The surface this binder covers is a mostly helical stretch of the DUF3782 domain-containing protein from Caldimicrobium thiodismutans, together with some adjoining strands and loops. The binder is a 63-residue minibinder with three helices. All structures and effects here are predictions from a structural model, plausible but untested.

Target sequence: MQRAKKSIRSKVALKEMLIRDLPELLKEDPLLKDYVASLFKENFADKRTTEEEIKALLEEIKNLRIESEKRWEEHSKRLEEHSQKLEELSQGNKILMEEILALRKRQDVQISALGARWGIKSEKTFRNAVKGLLEETFGVKVEHYETTDLEGEVFEGFPGKRVEIDLIIRNGELIVAEIKSSVSPGDVLLFEIKVKFFEKKEGRRVTRKIIISPMIDREAKSFCKSLGITFYTDVPDREEGL

Starting binder: DDEDEEELFEPALVPAAIRQLRRNSDDDDDLSEEERLRQAIMIARIIMDIFDRDDLRRFLRRV

The two are predicted to dock like this:
């Protein structure tokens, strides 16, 4: 008395035949129809209860689908709004970048002919604007450091001269900056000497050294690279000094 | 997504730099609008080099 030990695949094949052929067989054989009907009555003792449970499940599925579509519609609308804003900003950025490039080209000609320089007031204005942006927008500490070179270490042969540097202090970084209207090779070397003097006197390590000027001599740029000093200039733009 | 934001850092910083430059100018400052824009671009690039992407993204969210 071995129950059908045949594989599940044998049962699947039989099931597929029933699905395929049963509708036609029911039309052709009234006795089979009656038998199948009685099987439904025995196996589904309460057809109305089963139908009510199925209807409830279908309604719940429908409601979940409606709610899910609502959430996706809202999310999709927000994504479209953000995408449109990014596109507008991207178009604005492209126009601004083109104007920046055009200004760079005009600036190259003007710098060559006249020698671009900031006046004393322009240097102060620029420095204060950088400080304001750093402090107010980014919460970074900006300090003006002053000391006296009592032994003439920075200005050899001229002891007692004042040494000044600008400090930008950010989360474990100490950045030393110099802003000048023009920078010669000698200015770069002096800056490096001032940084070394500061490190020695204060016992603090400078993590980054930067020079900012609209006019940096070609040889001065070479010195910056050799000394690990990053420089920023109007034209051509070089954001890294190493 | 976040990578598309990088091209927006400089354009967003430039107006902030211009406002700072104007605030710190006095009546005797002879800075043309073209010169002010050039200085603002320099400031924006210095800021972009000093700060990492997370700091710059935080700035963009406030703008």
């Amino acid at each position: 008395m071995q129950r059908a030990k045949k594989s599940i695949r044998s049962k699947v094949a039989l099931k597929e035949m029933l699905i395929r052929d049963l509708p036609e067989l029911l039309k052709e054989d009234p006795l089979l129809k009656d038998y199948v009907a009685s099987l439904f009555k025995e196996n589904f003792a309460d057809k109305r209860t089963t139908e009510e449970e199925i209807k409830a499940l279908l309604e719940e599925i429908k409601n979940l689908r409606i709610e899910s579509e609502k959430r996706w519609e809202e999310h999709s609308k927000r994504l479209e709004e953000h995408s449109q804003k990014l596109e507008e900003l991207s178009q604005g950025n492209k126009i601004l970048m083109e104007e920046i490039l055009a200004l760079r080209k005009r600036q190259d000609v003007q710098i060559s002919a006249l020698g671009a320089r900031w006046g004393i007031k322009s240097e102060k204005t620029f420095r204060n604007a950088v400080k304001g942006l750093l402090e107010e927008t980014f919460g970074v500490k900006v300090e003006h450091y002053e000391t006296t070179d009592l032994e003439g270490e920075v200005f050899e042969g001229f002891p007692g001269k004042r040494v000044e540097i600008d400090l930008i202090i950010r989360n474990g970084e100490l950045i030393v900056a110099e802003i000048k209207s023009s920078v010669s090779p000698g200015d770069v070397l002096l800056f490096e000497i001032k940084v070394k003097f500061f490190e020695k006197k204060e016992g603090r390590r400078v993590t980054r050294k930067i020079i900012i000027s609209p006019m940096i001599d070609r040889e001065a740029k070479s010195f910056c690279k050799s000394l690990g000093i990053t420089f920023y200039t109007d034209v051509p733009d070089r954001e890294e000094g190493l | 997504d976040d990578e598309d934001e990088e091209e927006l850092f400089e354009p967003a910083l430039v107006p902030a730099a211009i406002r700072q430059l104007r605030r710190n100018s006095d009546d005797d400052d002879d800075l043309s609008e073209e010169e002010r824009l050039r200085q603002a671009i320099m400031i924006a690039r210095i800021i972009m080099d000093i700060f990492d992407r997370d700091d710059l993204r935080r700035f963009l969210r406030r703008v």

Each variant is built on and compared with the template, meaning the best design so far. Replacements are always in the binder.

L8F enlarges a helix 1 leucine that only grazes target N93. The variant is a poorer predicted binder. F8 finds no lasting partner, and binder F59 and R62 lose their contacts with target T137, so the ring may disturb how helix 3 sits.

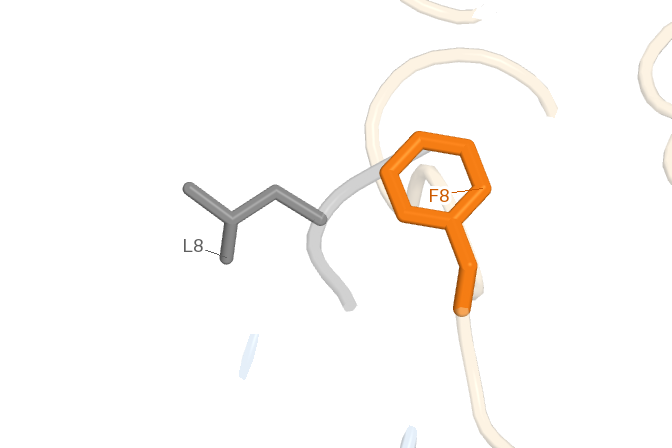
L8F, with the old binder overlaid on the new pose, the old side chain gray and the new orange; target residues, blue in other close-ups, are too distant to draw. Here and below, any dashes link polar atoms that lie close in one sampled model; the description keeps to bonds found in a majority of the models.

E7Q neutralizes a helix 1 glutamate that has no stable target contact. The predicted effect is neutral. Q7 is equally unengaged, suggesting that this charge matters little.

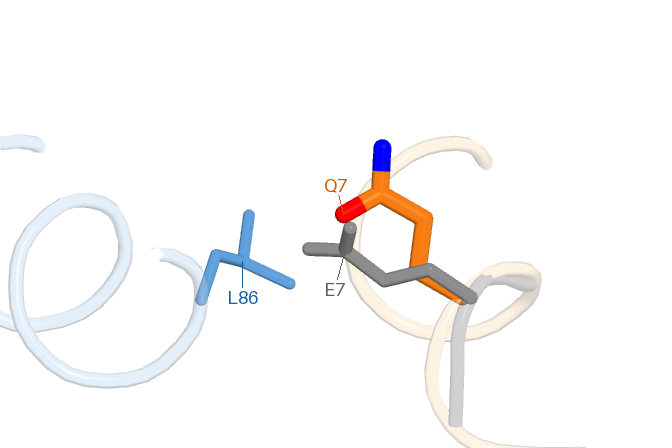
E7Q near target L86, with the old binder overlaid on the new pose.

F51H changes a residue in the loop after helix 2 that rests against target L134, F138, V140 and R170. It is predicted to be tolerated. The more polar ring loses L134, perhaps offset by new salt bridges from binder R38 to target D234 and from binder D52 to target R170.

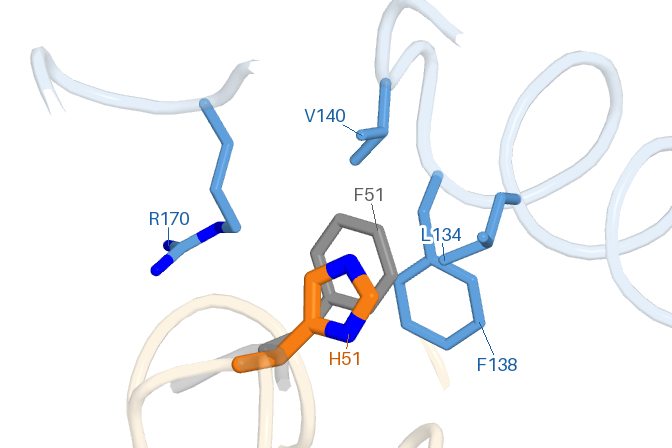
F51H with target L134, F138, V140 and R170.

E10L and P15R come together in helix 1, where E10 brushes target I100 and P15 has no regular partner. This variant is a better predicted binder and becomes the template. L10 packs against target M97 and I100, while R15 lies on target L96 and hydrogen-bonds to N93 and the G92 backbone. Binder V14 also reaches target L96, and binder E6 pairs with target R104. Covering this hydrophobic helix face probably helps, though neither replacement is tested alone.

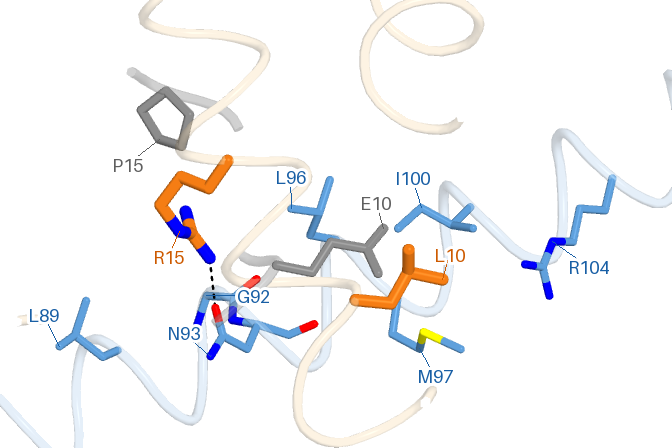
E10L and P15R with target G92, N93, L96, M97 and I100.

D49G removes a helix 2 side chain that leans on target Y232, at a position whose backbone hydrogen-bonds to target R208. Predicted binding is essentially unchanged. Glycine loses Y232 but keeps the backbone bond, so the side chain seems dispensable.

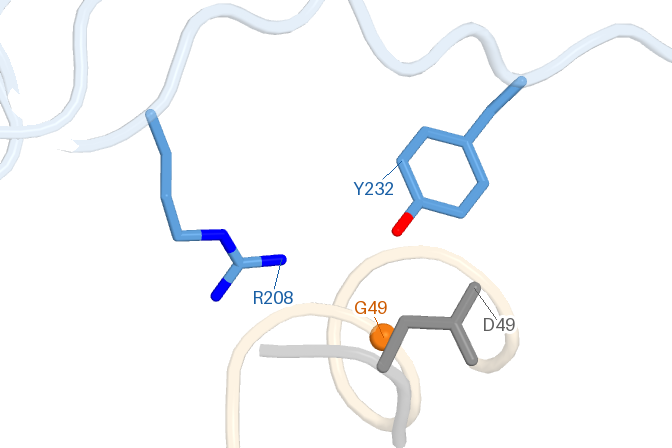
D49G with target R208 and Y232.

E6D shortens the helix 1 partner of target R104, while I46V trims a helix 2 residue touching target I212 and Y232. The pair is predicted to be tolerated. D6 loses the salt bridge, but V46 keeps both neighbors and binder D49 gains a bridge to target R208, which may compensate.

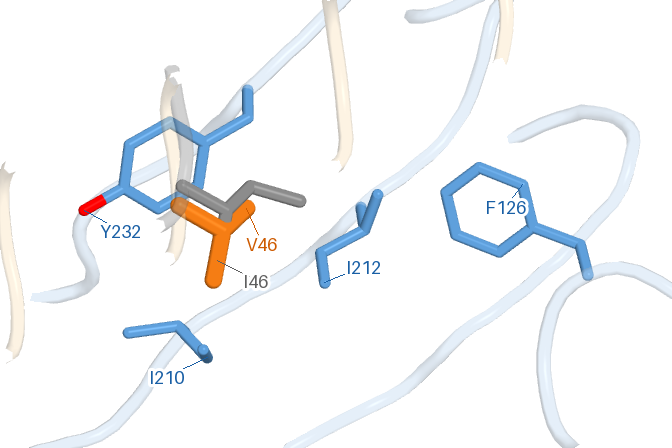
I46V with target F126, I210, I212 and Y232.

R23Y and R62Y replace a helix 1 arginine paired with target E136 and a helix 3 arginine hydrogen-bonded to the target T137 backbone. The predicted effect is negligible. Neither tyrosine settles on the target, suggesting that those polar links contribute little, as is common where water competes for them.

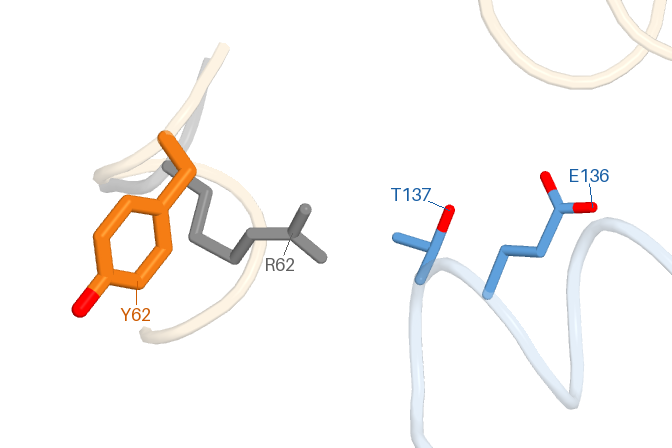
R62Y with target E136 and T137.

R15E reverses the charge beside target G92, N93 and L96, and I46L reshapes the side chain on target I212 and Y232. Predicted binding stays about level. E15 loses the hydrogen bonds but still lies on L96, while L46 adds target I210. Either those bonds matter little or gains elsewhere balance their loss.

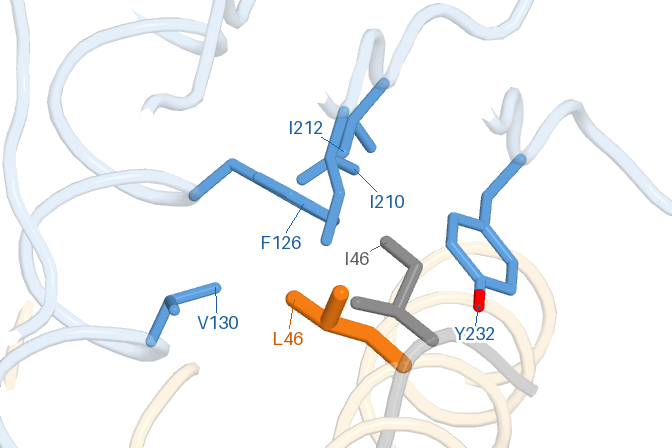
I46L with target F126, V130, I210, I212 and Y232.

R62N and V63A alter the binder's C-terminus, where R62 bonds to the target T137 backbone and V63 skims target L89. Together they are predicted to be tolerated. Neither new residue holds a target contact, so this tip probably bears little of the load.

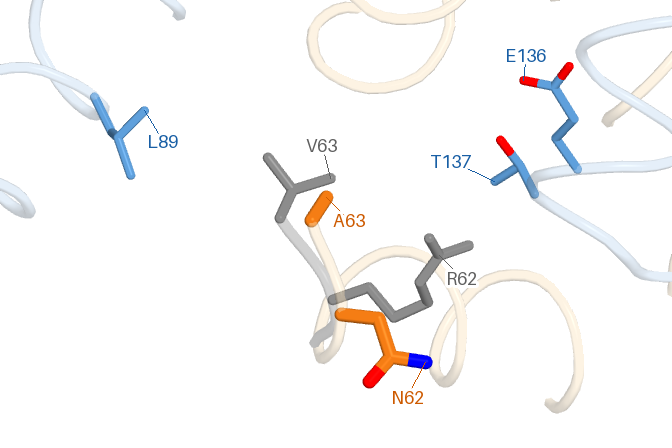
R62N and V63A with target L89, E136 and T137.

L21R puts a charge where a helix 1 leucine sits against target T125 and A129. The predicted effect is negative. R21 makes only glancing contact with them, and binder D29 loses its hydrogen bond to T125. Despite new contacts elsewhere, a long charged side chain seems a poor substitute for compact packing over these small residues.

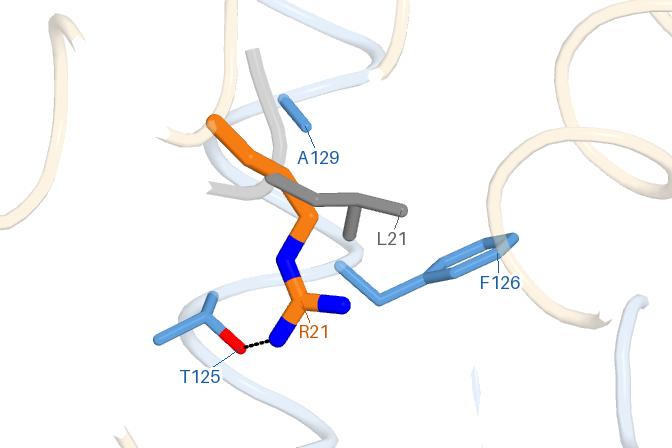
L21R with target T125, F126 and A129.

F51I puts a branched aliphatic side chain in place of the loop ring touching target L134, F138, V140 and R170. It is predicted to be advantageous and joins the template. I51 keeps only L134 and F138, while target R170 gains a salt bridge with binder D52 and a hydrogen bond with the binder I50 backbone. Histidine also allowed the D52 bridge, so the benefit may lie in accommodating it while preserving hydrophobic contact with L134.

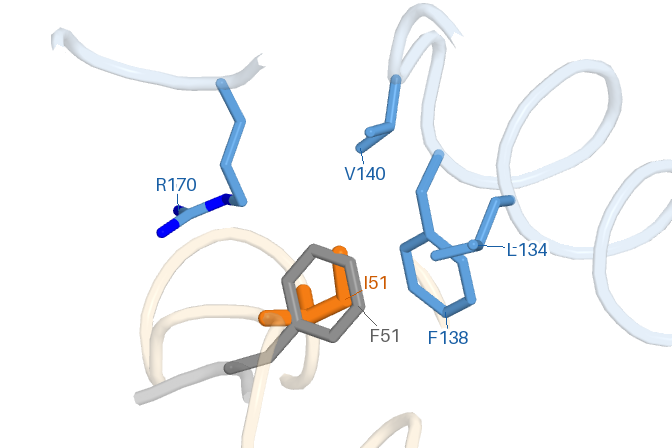
F51I with target L134, F138, V140 and R170.

A17E changes a helix 1 alanine lightly touching target L133, and I47Q changes a helix 2 isoleucine packed against target L133, L134 and F138. The variant is a far poorer predicted binder. It cannot be placed reliably on the target, so its contacts are unknown. Burying polar groups against a hydrophobic patch is a plausible cause, but either replacement could be responsible.

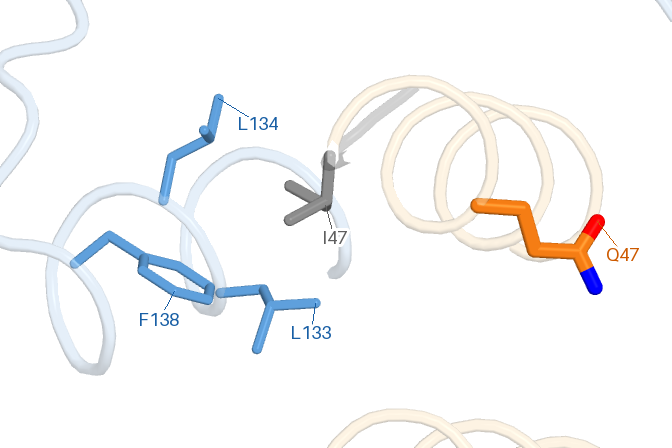
I47Q with target L133, L134 and F138, the variant overlaid on the earlier design's pose.

I46V, now alone, shortens the side chain against target I212 and Y232. The predicted effect is neutral. Valine reaches both, so isoleucine's extra carbon appears unnecessary.

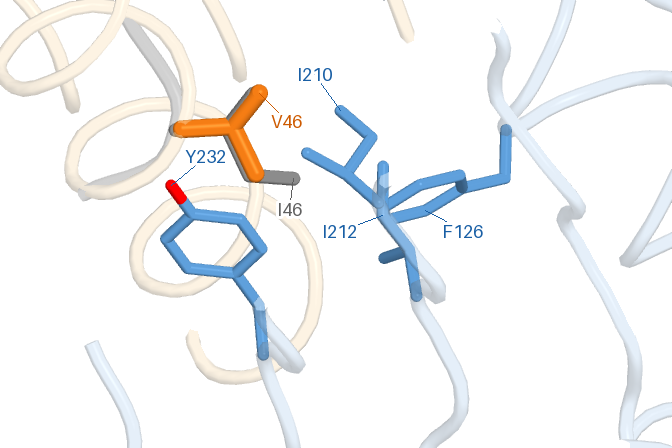
I46V beside target F126, I210, I212 and Y232.

N24F replaces a helix 1 residue that touches target N128 and bonds through its backbone to target T125, while I41M replaces a helix 2 neighbor of target I100. The result is a comparable predicted binder. F24 lies on target N128 and A129 without the T125 bond, and M41 spans target I100, L103 and R104. The wider packing may only make up for what is lost.

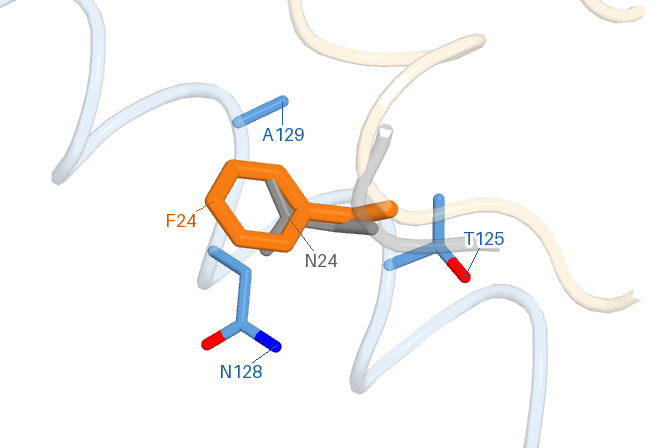
N24F with target T125, N128 and A129.

A16W enlarges a helix 1 alanine just within reach of target L133, and L37V shortens a helix 2 leucine on target E99 and L103. The pair is predicted to be severely damaging. W16 still scarcely meets L133, V37 loses E99, and binder Q20 loses its hydrogen bond to target E136. These modest changes do not fully explain so large a drop. Crowding by tryptophan or valine's weaker helix preference could contribute.

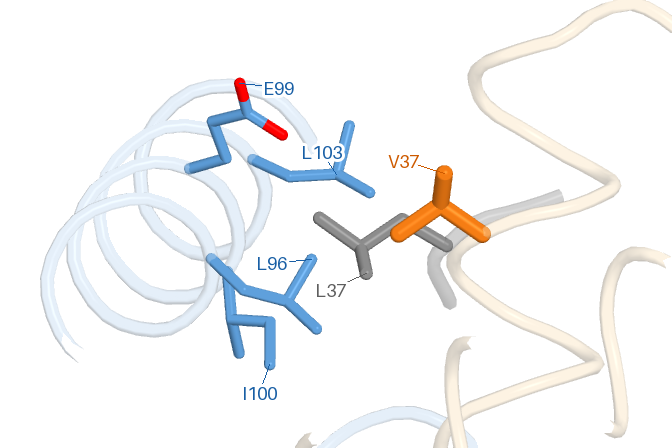
L37V with target L96, E99, I100 and L103.

Q39M and I46V change helix 2, where Q39 contacts target W118 and F126, and I46 contacts target I212 and Y232. The combination is predicted to be tolerated. Those contacts persist, M39 adds target L114, and binder D30 and E35 engage target R117. The contacts do not reveal why this brings no gain.

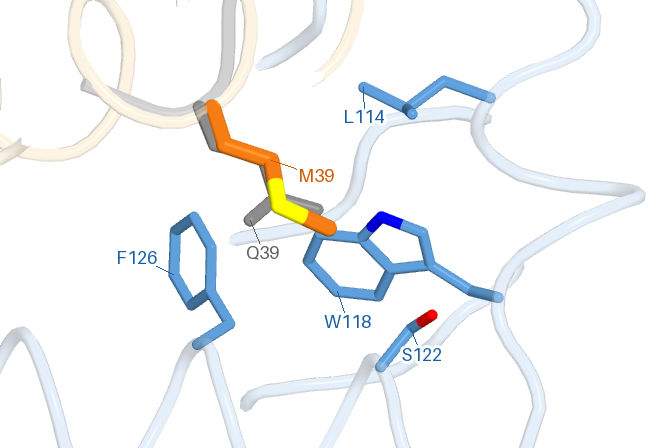
Q39M with target L114, W118, S122 and F126.

The best design overall carries E10L, P15R and F51I. It is a better predicted binder than the start, with a confidently modelled interface.

Final binder: DDEDEEELFLPALVRAAIRQLRRNSDDDDDLSEEERLRQAIMIARIIMDIIDRDDLRRFLRRV

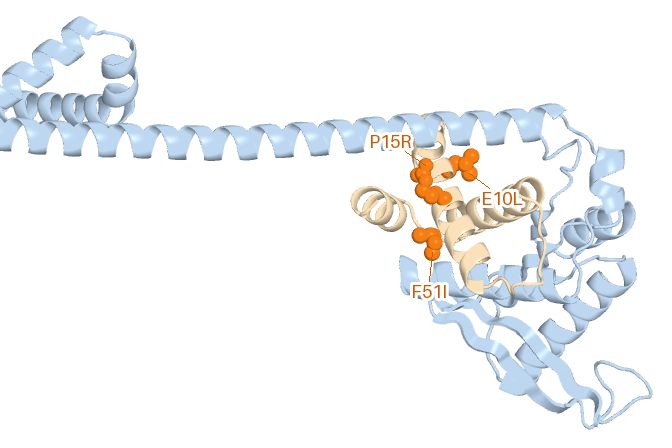
The final complex, with the target pale blue, the binder pale orange and the side chains of E10L, P15R and F51I as orange spheres.

The predictions favor hydrophobic coverage of several target patches. Binder L10 and V14 cover the target helix bearing L96, M97 and I100, with binder R15 alongside, though its positive charge may be optional. Binder L13, I47, I51, L56 and F59 gather around target F138, and position 51 favors isoleucine over phenylalanine or histidine. Binder position 21 favors leucine over arginine against target T125 and A129, while position 46 accepts isoleucine, valine or leucine against target I212 and Y232. Binder M42 and I43 cover target F126, but no variant tests them.

The polar side chains at binder positions 7, 23, 49 and 62 look replaceable, and extra contacts do not guarantee better predicted binding. The predictions argue against phenylalanine at binder position 8, arginine at 21, the polar pair A17E with I47Q, and A16W with L37V.